Client: The target is the ribonuclease P protein component from Flavobacteriales: MPETPSFSFSKSERLKSKKLIEATFAAGQKFKAWPLVAKSMEAELPDDVRCQTLVSVSKRSFKRAVDRNRIKRLMREAWRLHKHTAYAALQKHEKQRALVLIYVGKELPTFEGMQASMQTLIAKMIEALEAPEPPQADPQNHG

The starting binder is this antibody Fv: VH: QITLKESGPTLVKPTQTLTLTCTVSGFDLSKYIFHWIRQPPGKALEWLGVIGIFGYTYYNAAFMSRLTITKDNSKNQVVLTMNNMDPVDTATYYCAREGGQIYALLYWGQGTLVTVSS VL: DIQMTQSPSSLSASVGDRVTITCKASQDIEDDLAWYQQKPGKAPKLLIYDASTRVTGVPDRFSGSGYGTDFTFTISSLQPEDIATYFCQQYFDGPQTFGQGTKLEIK

Structure prediction before any mutation:
């Protein structure tokens, strides 16, 4: 086990199986941290891989490929920097996940904003690993 | 008990800047996402914008040139600033919070009516 | 922007009646649809989220259904305290948008 978390984003961490991508889009558990959406599904992955991740950008909002590719690069960089918290939670619960991250914003993001939304999204995914499914009312909600 | 309460001026003159403060209690503000919504008298609700856990903001394009949402975790406050007010901006203004796993608006403040007139 | 079209705009019914309100999205919003109750002078109260899930404590007579573009909100047996305006809201895409509301009155 490495003593320091890796911030690389290797080929083994990337979701490439077409069958698994389609299943995750169709039936994955949904998480939101505007302007990011995640869909996540249990998956059988190599033993040393907690999560395989794909980034996607809505073509409806961004017609130019150069803009979509820039957003995807920002998404990958934000994921790379913050994924270790998600990996630790998955390891703790002995889970492996396929993950699709979708940018649904209408304007080009800043990297600072992308990071903020990514951290929010990761926090929600971790909370769900520690709570019953489906999502329920906030425990602080007493009527 | 979870509470949100909007406070600020109830009467504003055209061209002035509106500042509304949403003060929260009963939960850790730093862990939740907040929205501002308004309702003109007798009309539908209008979504103004959102501020995320780490301070990322997104605004309705119709208002984004005049709109700023900020928060101060140490003061338990979320603040709306809207520049260049006009009589058509007369509305009840609400702050609202998402649930942790509920992405709809689970908790609302009581609202504050802001009248814009000369 | 995603338009939410609610019908009817107003409705009068008797205690005990089944009441149905519909909401139509201008594009596919999956199940990212909420229903709110708003009584005069009060803030909206969330009743249903994710199209069909009741908030804890909301009475069983309130229900929702739908997926995609067509959504239905039902009160199975109308009670006097249900007098309110009811709104749908999509939170699929920004800006989030609300239906114009349905004003419900008791005959």
């Amino acid at each position: 086990m490495p003593e320091t978390p890796s911030f690389s984003f290797s080929k083994s961490e990337r979701l490439k199986s077409k069958k698994l991508i389609e299943a995750t889009f169709a039936a994955g558990q949904k998480f939101k941290a505007w302007p990011l959406v995640a869909k996540s599904m249990e998956a059988e992955l190599p033993d040393d891989v907690r999560c395989q991740t794909l980034v996607s950008v809505s073509k409806r909002s961004f017609k130019r490929a150069v803009d979509r590719n820039r957003i995807k690069r920002l998404m990958r960089e934000a994921w790379r920097l913050h994924k270790h918290t998600a990996y630790a939670a998955l390891q703790k619960h002995e889970k492996q996940r396929a993950l699709v991250l979708i940018y649904v914003g209408k304007e080009l993001p800043t990297f600072e904003g992308m990071q903020a939304s990514m951290q929010t999204l990761i926090a929600k995914m971790i909370e769900a690993l520690e709570a019953p499914e489906p999502p329920q009312a906030d425990p602080q909600n007493h009527g | 008990q979870i509470t949100l309460k909007e406070s600020g001026p109830t009467l504003v003159k055209p061209t002035q800047t509106l500042t509304l403060t949403c003060t929260v209690s009963g939960f850790d503000l730093s862990k939740y996402i907040f929205h501002w919504i308004r309702q003109p008298p007798g009309k539908a609700l209008e979504w103004l914008g959102v501020i995320g856990i780490f301070g990322y903001t997104y605004y309705n394009a119709a208002f984004m040139s005049r709109l700023t949402i900020t928060k101060d975790n140490s003061k338990n406050q979320v603040v709306l600033t809207m520049n260049n007010m006009d009589p058509v901006d007369t509305a009840t203004y609400y702050c609202a919070r998402e649930g942790g796993q509920i992405y709809a608006l689970l908790y609302w403040g009581q609202g504050t009516l802001v009248t814009v007139s000369s | 922007d995603i338009q939410m079209t609610q019908s009817p705009s107003s409705l009068s019914a008797s205690v005990g009646d089944r009441v149905t309100i519909t909401c139509k999205a201008s594009q596919d919003i999956e199940d990212d649809l909420a229903w709110y109750q708003q009584k005069p002078g009060k803030a909206p109260k969330l009743l249903i989220y994710d199209a069909s899930t009741r908030v804890t404590g909301v009475p069983d007579r309130f229900s929702g259904s739908g997926y995609g573009t067509d959504f239905t909100f039902t009160i199975s047996s109308l009670q006097p305290e249900d007098i309110a305006t009811y709104f749908c809201q999509q939170y699929f895409d920004g800006p989030q948008t609300f239906g114009q509301g349905t004003k419900l009155e008791i005959k």

How does it sit?

Consultant: Every structure and binding verdict here comes from prediction, with nothing measured. Numbering runs sequentially along each chain.

On VL, the acidic E30, D31 and D32 form salt bridges with target K30, with E30 also reaching K39 and D32 reaching K32. VL D93 pairs with target K106. On VH, CDR-H2 lies against a target helix at G113, A116 and T120 and a loop at W34 and P35. In CDR-H3, Q101 hydrogen-bonds to target K124 and E127, while Y103 rests against target F31, K32 and K124.

Client: What does VH I33→H do?

Consultant: It brings a large predicted loss. This CDR-H1 isoleucine has no consistent target contact, and with histidine the complex cannot be placed reliably. A polar ring may disturb local packing, but lost contacts don't explain the result.

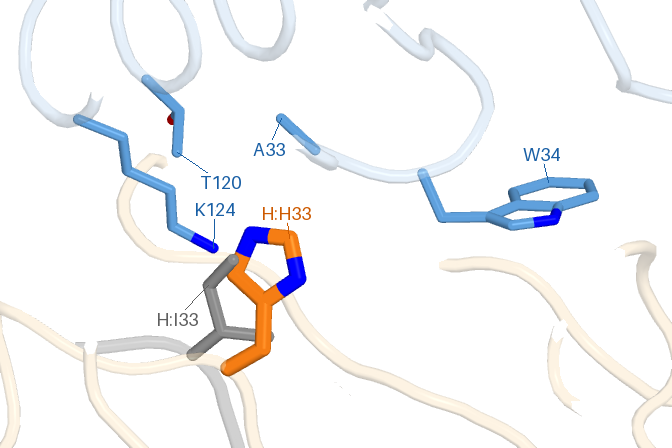
VH I33→H near target W34, T120 and K124, with the old side chain gray, the new one orange and target residues blue. Dashes in these pictures mark polar contacts in a single prediction; the text counts only contacts that most of the models share.

Client: And VH Q101→W?

Consultant: The calculation strongly disfavors it. The glutamine hydrogen-bonds to target E127 and the K124 backbone, and leans on P135. Tryptophan yields no dependable pose, perhaps because its bulky ring cannot reproduce the bonds of a slender amide.

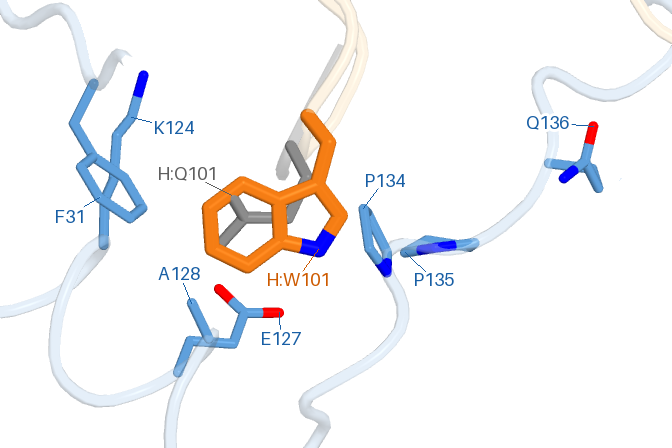
VH Q101→W beside target K124, E127 and P135.

Client: How does VH Y103→V fare?

Consultant: It scores far below the start. A short, branched valine probably cannot span target F31, K32 and K124 as tyrosine does, though the variant's placement is too uncertain to show its contacts.

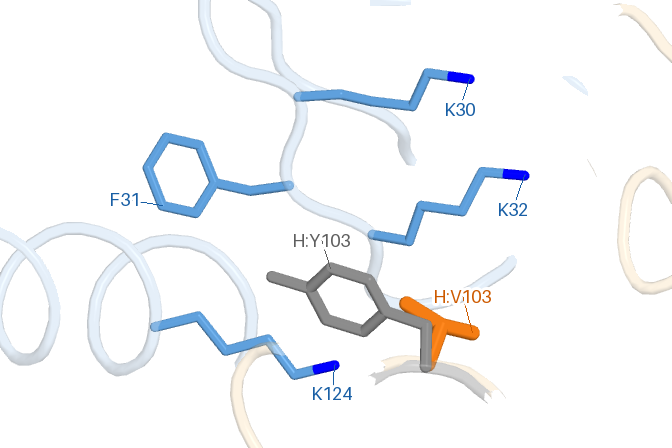
VH Y103→V with target F31, K32 and K124.

Client: What about VL Y49→I?

Consultant: The modelled interaction gets much weaker, with no trustworthy pose. This framework tyrosine only grazes target P135, too little to explain the loss. It might instead support the neighboring binder loops.

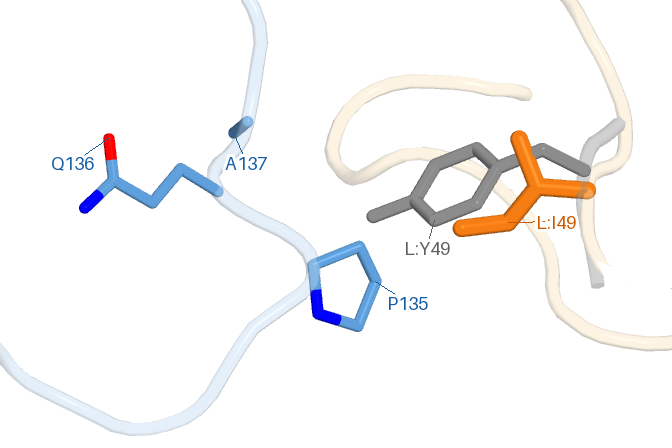
VL Y49→I near target P135, Q136 and A137.

Client: What happens with VH G26→E + Y32→H + Q101→P?

Consultant: The set comes out far behind in the prediction, its docking unresolved. VH G26 and Y32, in CDR-H1, have no stable target contacts. Proline removes the amide that bonds to target K124 and E127 and constrains CDR-H3, but no single change can be blamed.

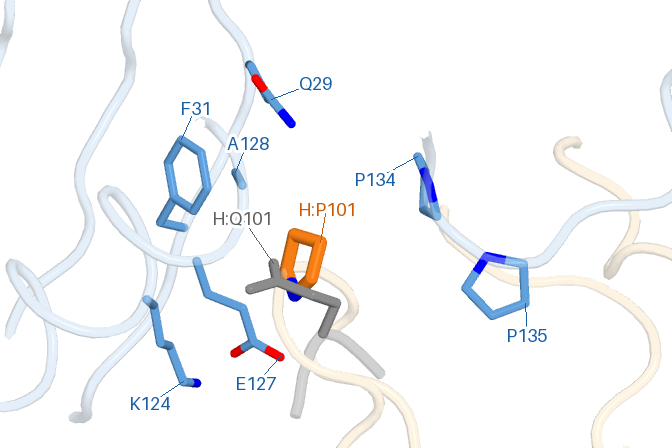
VH Q101→P with target K124, E127 and P135.

Client: And VH Y103→W?

Consultant: That is a large predicted loss, so the start remains the current lead. Tyrosine's fit against target F31, K32 and K124 gives way to an unreliable pose. Being aromatic is apparently not enough, and the double ring may be too wide.

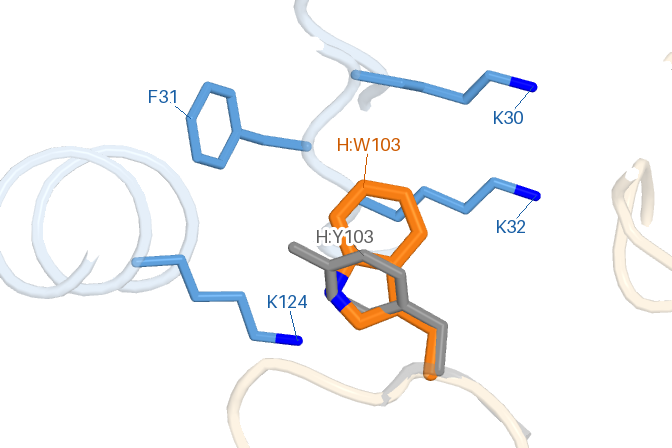
VH Y103→W, overlaid on the earlier design's pose, with target F31, K32 and K124.

Client: What comes of VL Y91→E?

Consultant: It is favored by the calculation and becomes the current lead. In CDR-L3, tyrosine bonds to target K32 through its backbone alone. Glutamate keeps that bond and adds a salt bridge, plausibly suiting this lysine-rich strand.

The pose also shifts. The VH G100 backbone gains a bond to target K124, VH Y56 replaces VH F54 against target A116, and VL E30 loses target K39.

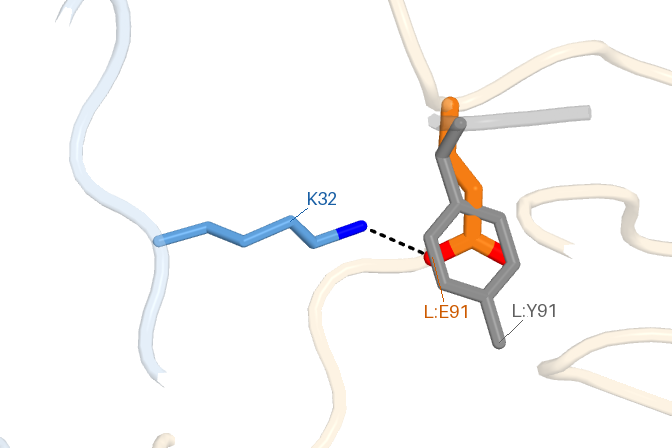
VL Y91→E beside target K32.

Client: How about VH I53→M + VH Y56→H + VL G94→V?

Consultant: Together they score above the current lead, and all three carry forward. In CDR-H2, methionine keeps isoleucine's contact with target T120 and extends to K124. Histidine stays against target G113 and A116 but gives up E112. In CDR-L3, valine packs against target W34, which glycine only brushed.

As the binder resettles, VH E98 pairs with target K124 and VH Q101 loses its bond to target E127. Fuller nonpolar packing may explain the gain, but this round cannot divide the credit.

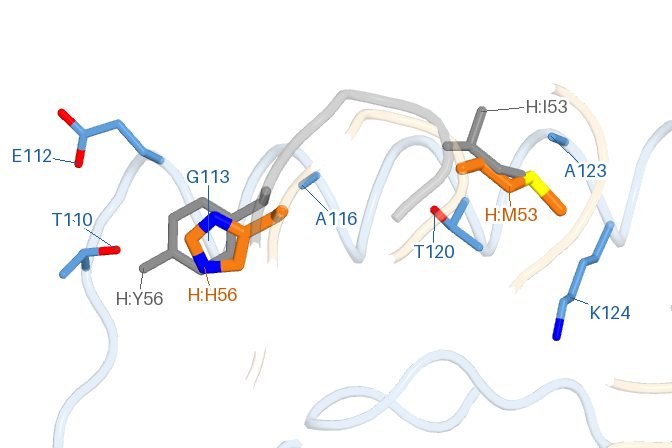
VH Y56→H + I53→M along target G113, A116, T120 and K124.

Client: What does VH T57→P give?

Consultant: A predicted gain, and the proline joins the current lead. Neither residue holds a target contact, so the effect looks indirect, with proline perhaps stiffening CDR-H2 in a useful shape. VH I33, M53 and F54 gain packing against target T120, A123 and A116 respectively, although the VH E98 salt bridge disappears.

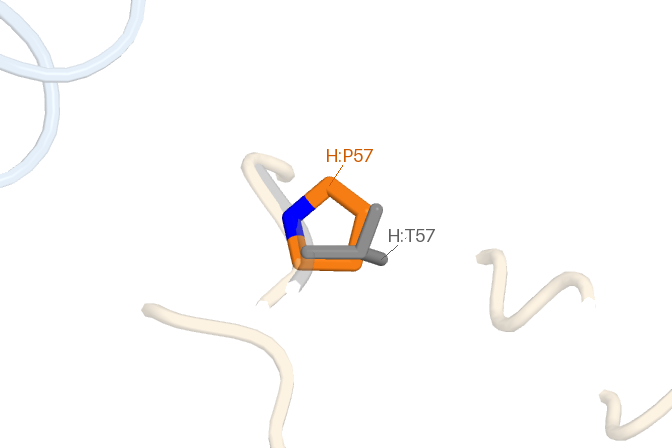
VH T57→P, with no target residue near enough to draw.

Client: And VL T56→M?

Consultant: The prediction is essentially level, so threonine stays. From CDR-L2 it skims target Q136 and A137, while methionine skims P135, A137, P139 and H142. Such glancing contacts with the target's tail seem to count for little.

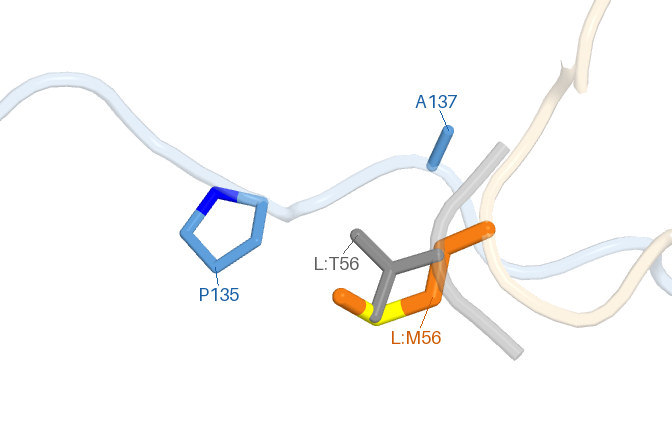
VL T56→M near target P135 and A137.

Client: What about VH M53→L + VH H56→Y + VL V94→P?

Consultant: The modelled interaction gets weaker, and the set is dropped. Leucine keeps target T120 but lacks methionine's reach to A123 and K124. Tyrosine adds a hydrogen bond to target T110 and contact with E112, and proline still meets W34. In the shifted pose, VH F54 leaves target A116. Thinner packing along that stretch of helix may outweigh the additions, though the changes aren't separated.

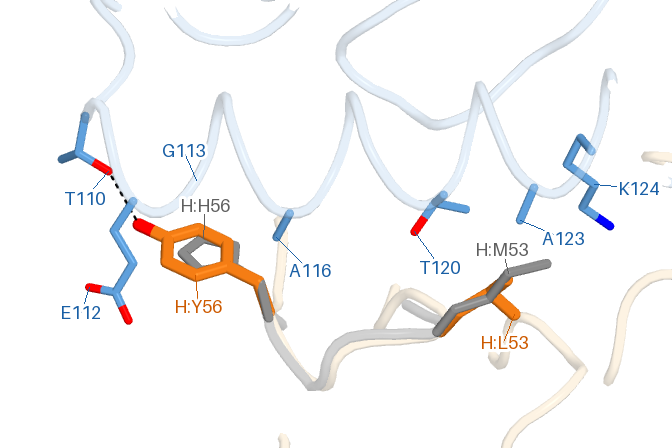
VH H56→Y + M53→L with target T110, E112, A116, T120 and K124.

Client: How does VH K31→N + VH Y103→D + VL V94→P compare?

Consultant: It scores below the current lead. VH position 31, in CDR-H1, has no lasting contact either way. Aspartate keeps target K32 and forms a salt bridge with K124, but loses F31. Proline touches target V104 as well as W34, while the binder moves and VH Y58 loses W34. Reduced packing on the target's aromatic residues is a possible cause, not attributable to one change.

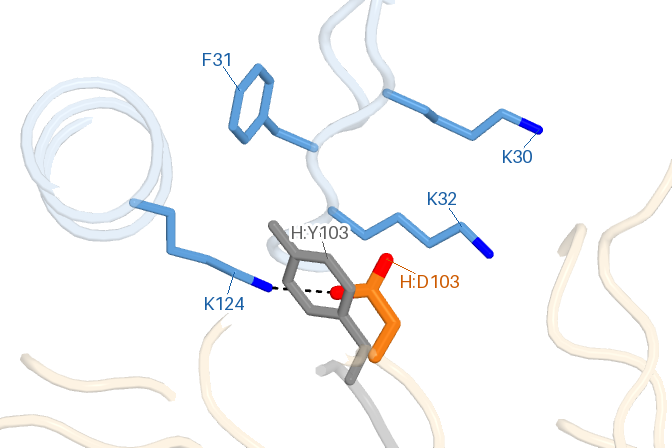
VH Y103→D beside target F31, K32 and K124.

Client: And VH G99→K?

Consultant: The calculation disfavors it. This CDR-H3 glycine bonds through its backbone to target K124, whereas lysine pairs with target E133. The pose shifts, VH Q101 loses the target K124 backbone, and VH Y103 loses target F31. New contacts, including VH E98 with target K124, apparently don't repay that rearrangement.

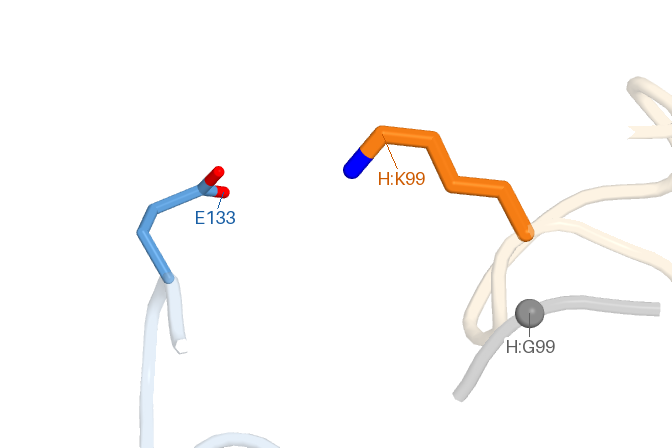
VH G99→K with target E133.

Client: What does VH Y58→I do?

Consultant: It comes out behind in the prediction. The CDR-H2 tyrosine covers target W34 and P35, while isoleucine reaches only W34. VH I33 and F54 also lose contact with target T120 and A116 respectively, suggesting that the broad ring helps seat this side of the binder.

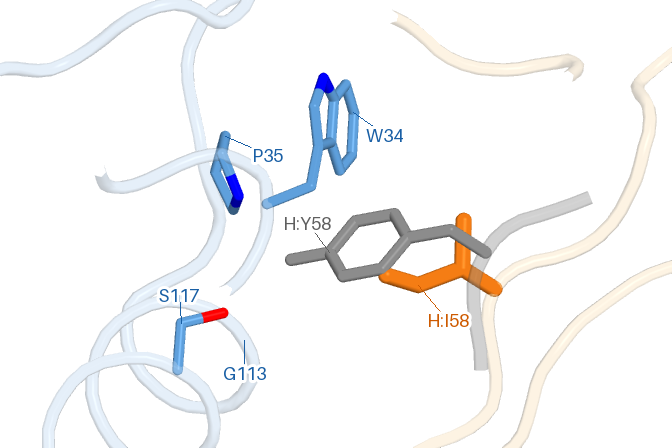
VH Y58→I beside target W34 and P35.

Client: How about VH Y103→F?

Consultant: That is a predicted loss. Phenylalanine keeps target F31 and K32 but trades K124 for K30. As the pose moves, VH G100 and Q101 lose their hydrogen bonds to target K124, although VH E98 gains a salt bridge there. Tyrosine's hydroxyl may help orient the loop toward that lysine.

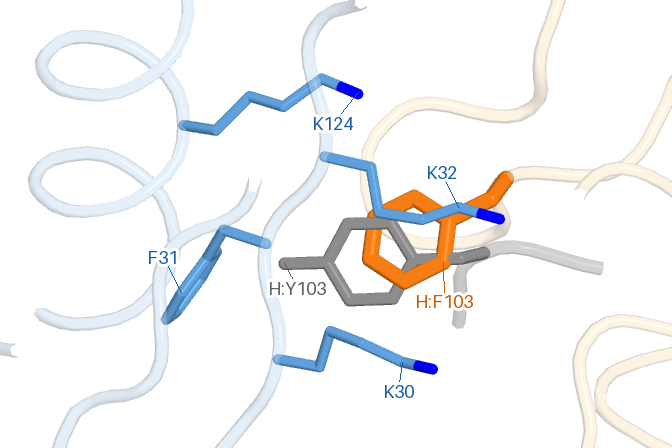
VH Y103→F with target K30, F31, K32 and K124.

Client: And VH G100→A?

Consultant: It scores about even with the current lead, which keeps glycine. Alanine preserves the CDR-H3 backbone bond to target K124 and adds a backbone bond and packing with E133, while VH I33 loses target T120. A methyl group seems to fit without net benefit.

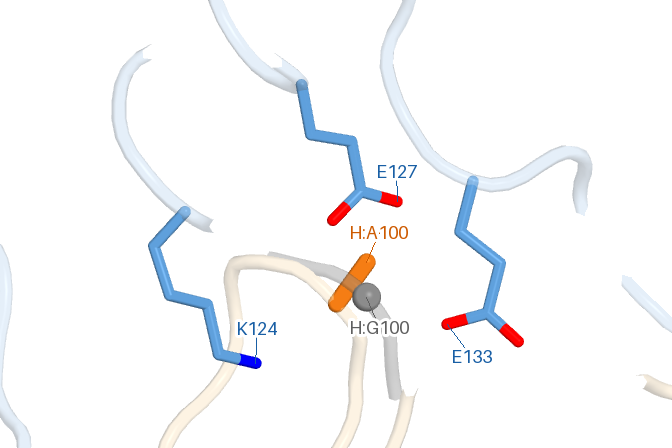
VH G100→A near target K124, E127 and E133.

Client: What happens with VH Y103→E?

Consultant: The modelled interaction holds about steady, and tyrosine stays. Glutamate still lies against target F31 and K32, bonds to the K32 backbone and forms a salt bridge with K124, though VH G100 loses its bond there. One carbon longer than aspartate, it may have the reach to keep the packing while its charge compensates for the missing ring.

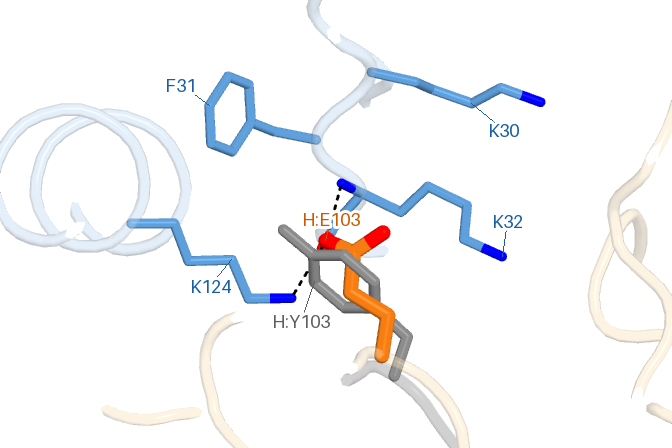
VH Y103→E with target F31, K32 and K124.

Client: Which design ranks highest overall?

Consultant: The one carrying VH I53→M + Y56→H + T57→P and VL Y91→E + G94→V. It scores far above the start, and its interface is predicted with confidence.

Its sequence is: VH: QITLKESGPTLVKPTQTLTLTCTVSGFDLSKYIFHWIRQPPGKALEWLGVIGMFGHPYYNAAFMSRLTITKDNSKNQVVLTMNNMDPVDTATYYCAREGGQIYALLYWGQGTLVTVSS VL: DIQMTQSPSSLSASVGDRVTITCKASQDIEDDLAWYQQKPGKAPKLLIYDASTRVTGVPDRFSGSGYGTDFTFTISSLQPEDIATYFCQQEFDVPQTFGQGTKLEIK

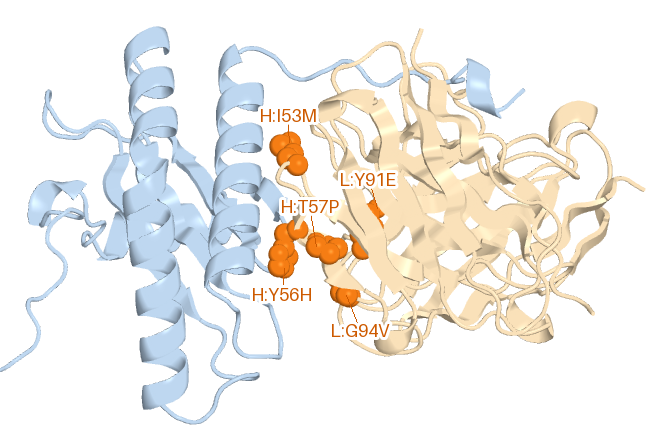
The whole final complex, with the target pale blue, the binder pale orange and side chains that differ from the start as orange spheres.

Client: So what does this target want from a binder?

Consultant: The predictions favor acidic VL side chains facing its lysines: E30, D31 and D32 at target K30, D32 and E91 at target K32, and D93 at target K106.

They also favor close packing on the target helix from G113 to K124, supplied by VH I33, M53, F54 and H56, with VH P57 perhaps shaping the loop. Target W34 is met by the VH Y58 ring and nonpolar VL V94. The support for VH M53, VH H56 and VL V94 applies to them as a group.

Around target K124, the calculation prefers a CDR-H3 with glycine at VH 99, a small residue at 100 and a hydrogen-bonding glutamine at 101. VH 103 seems to need both reach and a polar tip, as in tyrosine or glutamate, to span target F31, K32 and K124.

The predictions argue against valine, tryptophan or phenylalanine at VH 103, lysine at VH 99, tryptophan at VH 101 and isoleucine at VH 58. They also favor keeping VH I33 and VL Y49, where the replacements tried bring large predicted losses despite little direct contact at the start.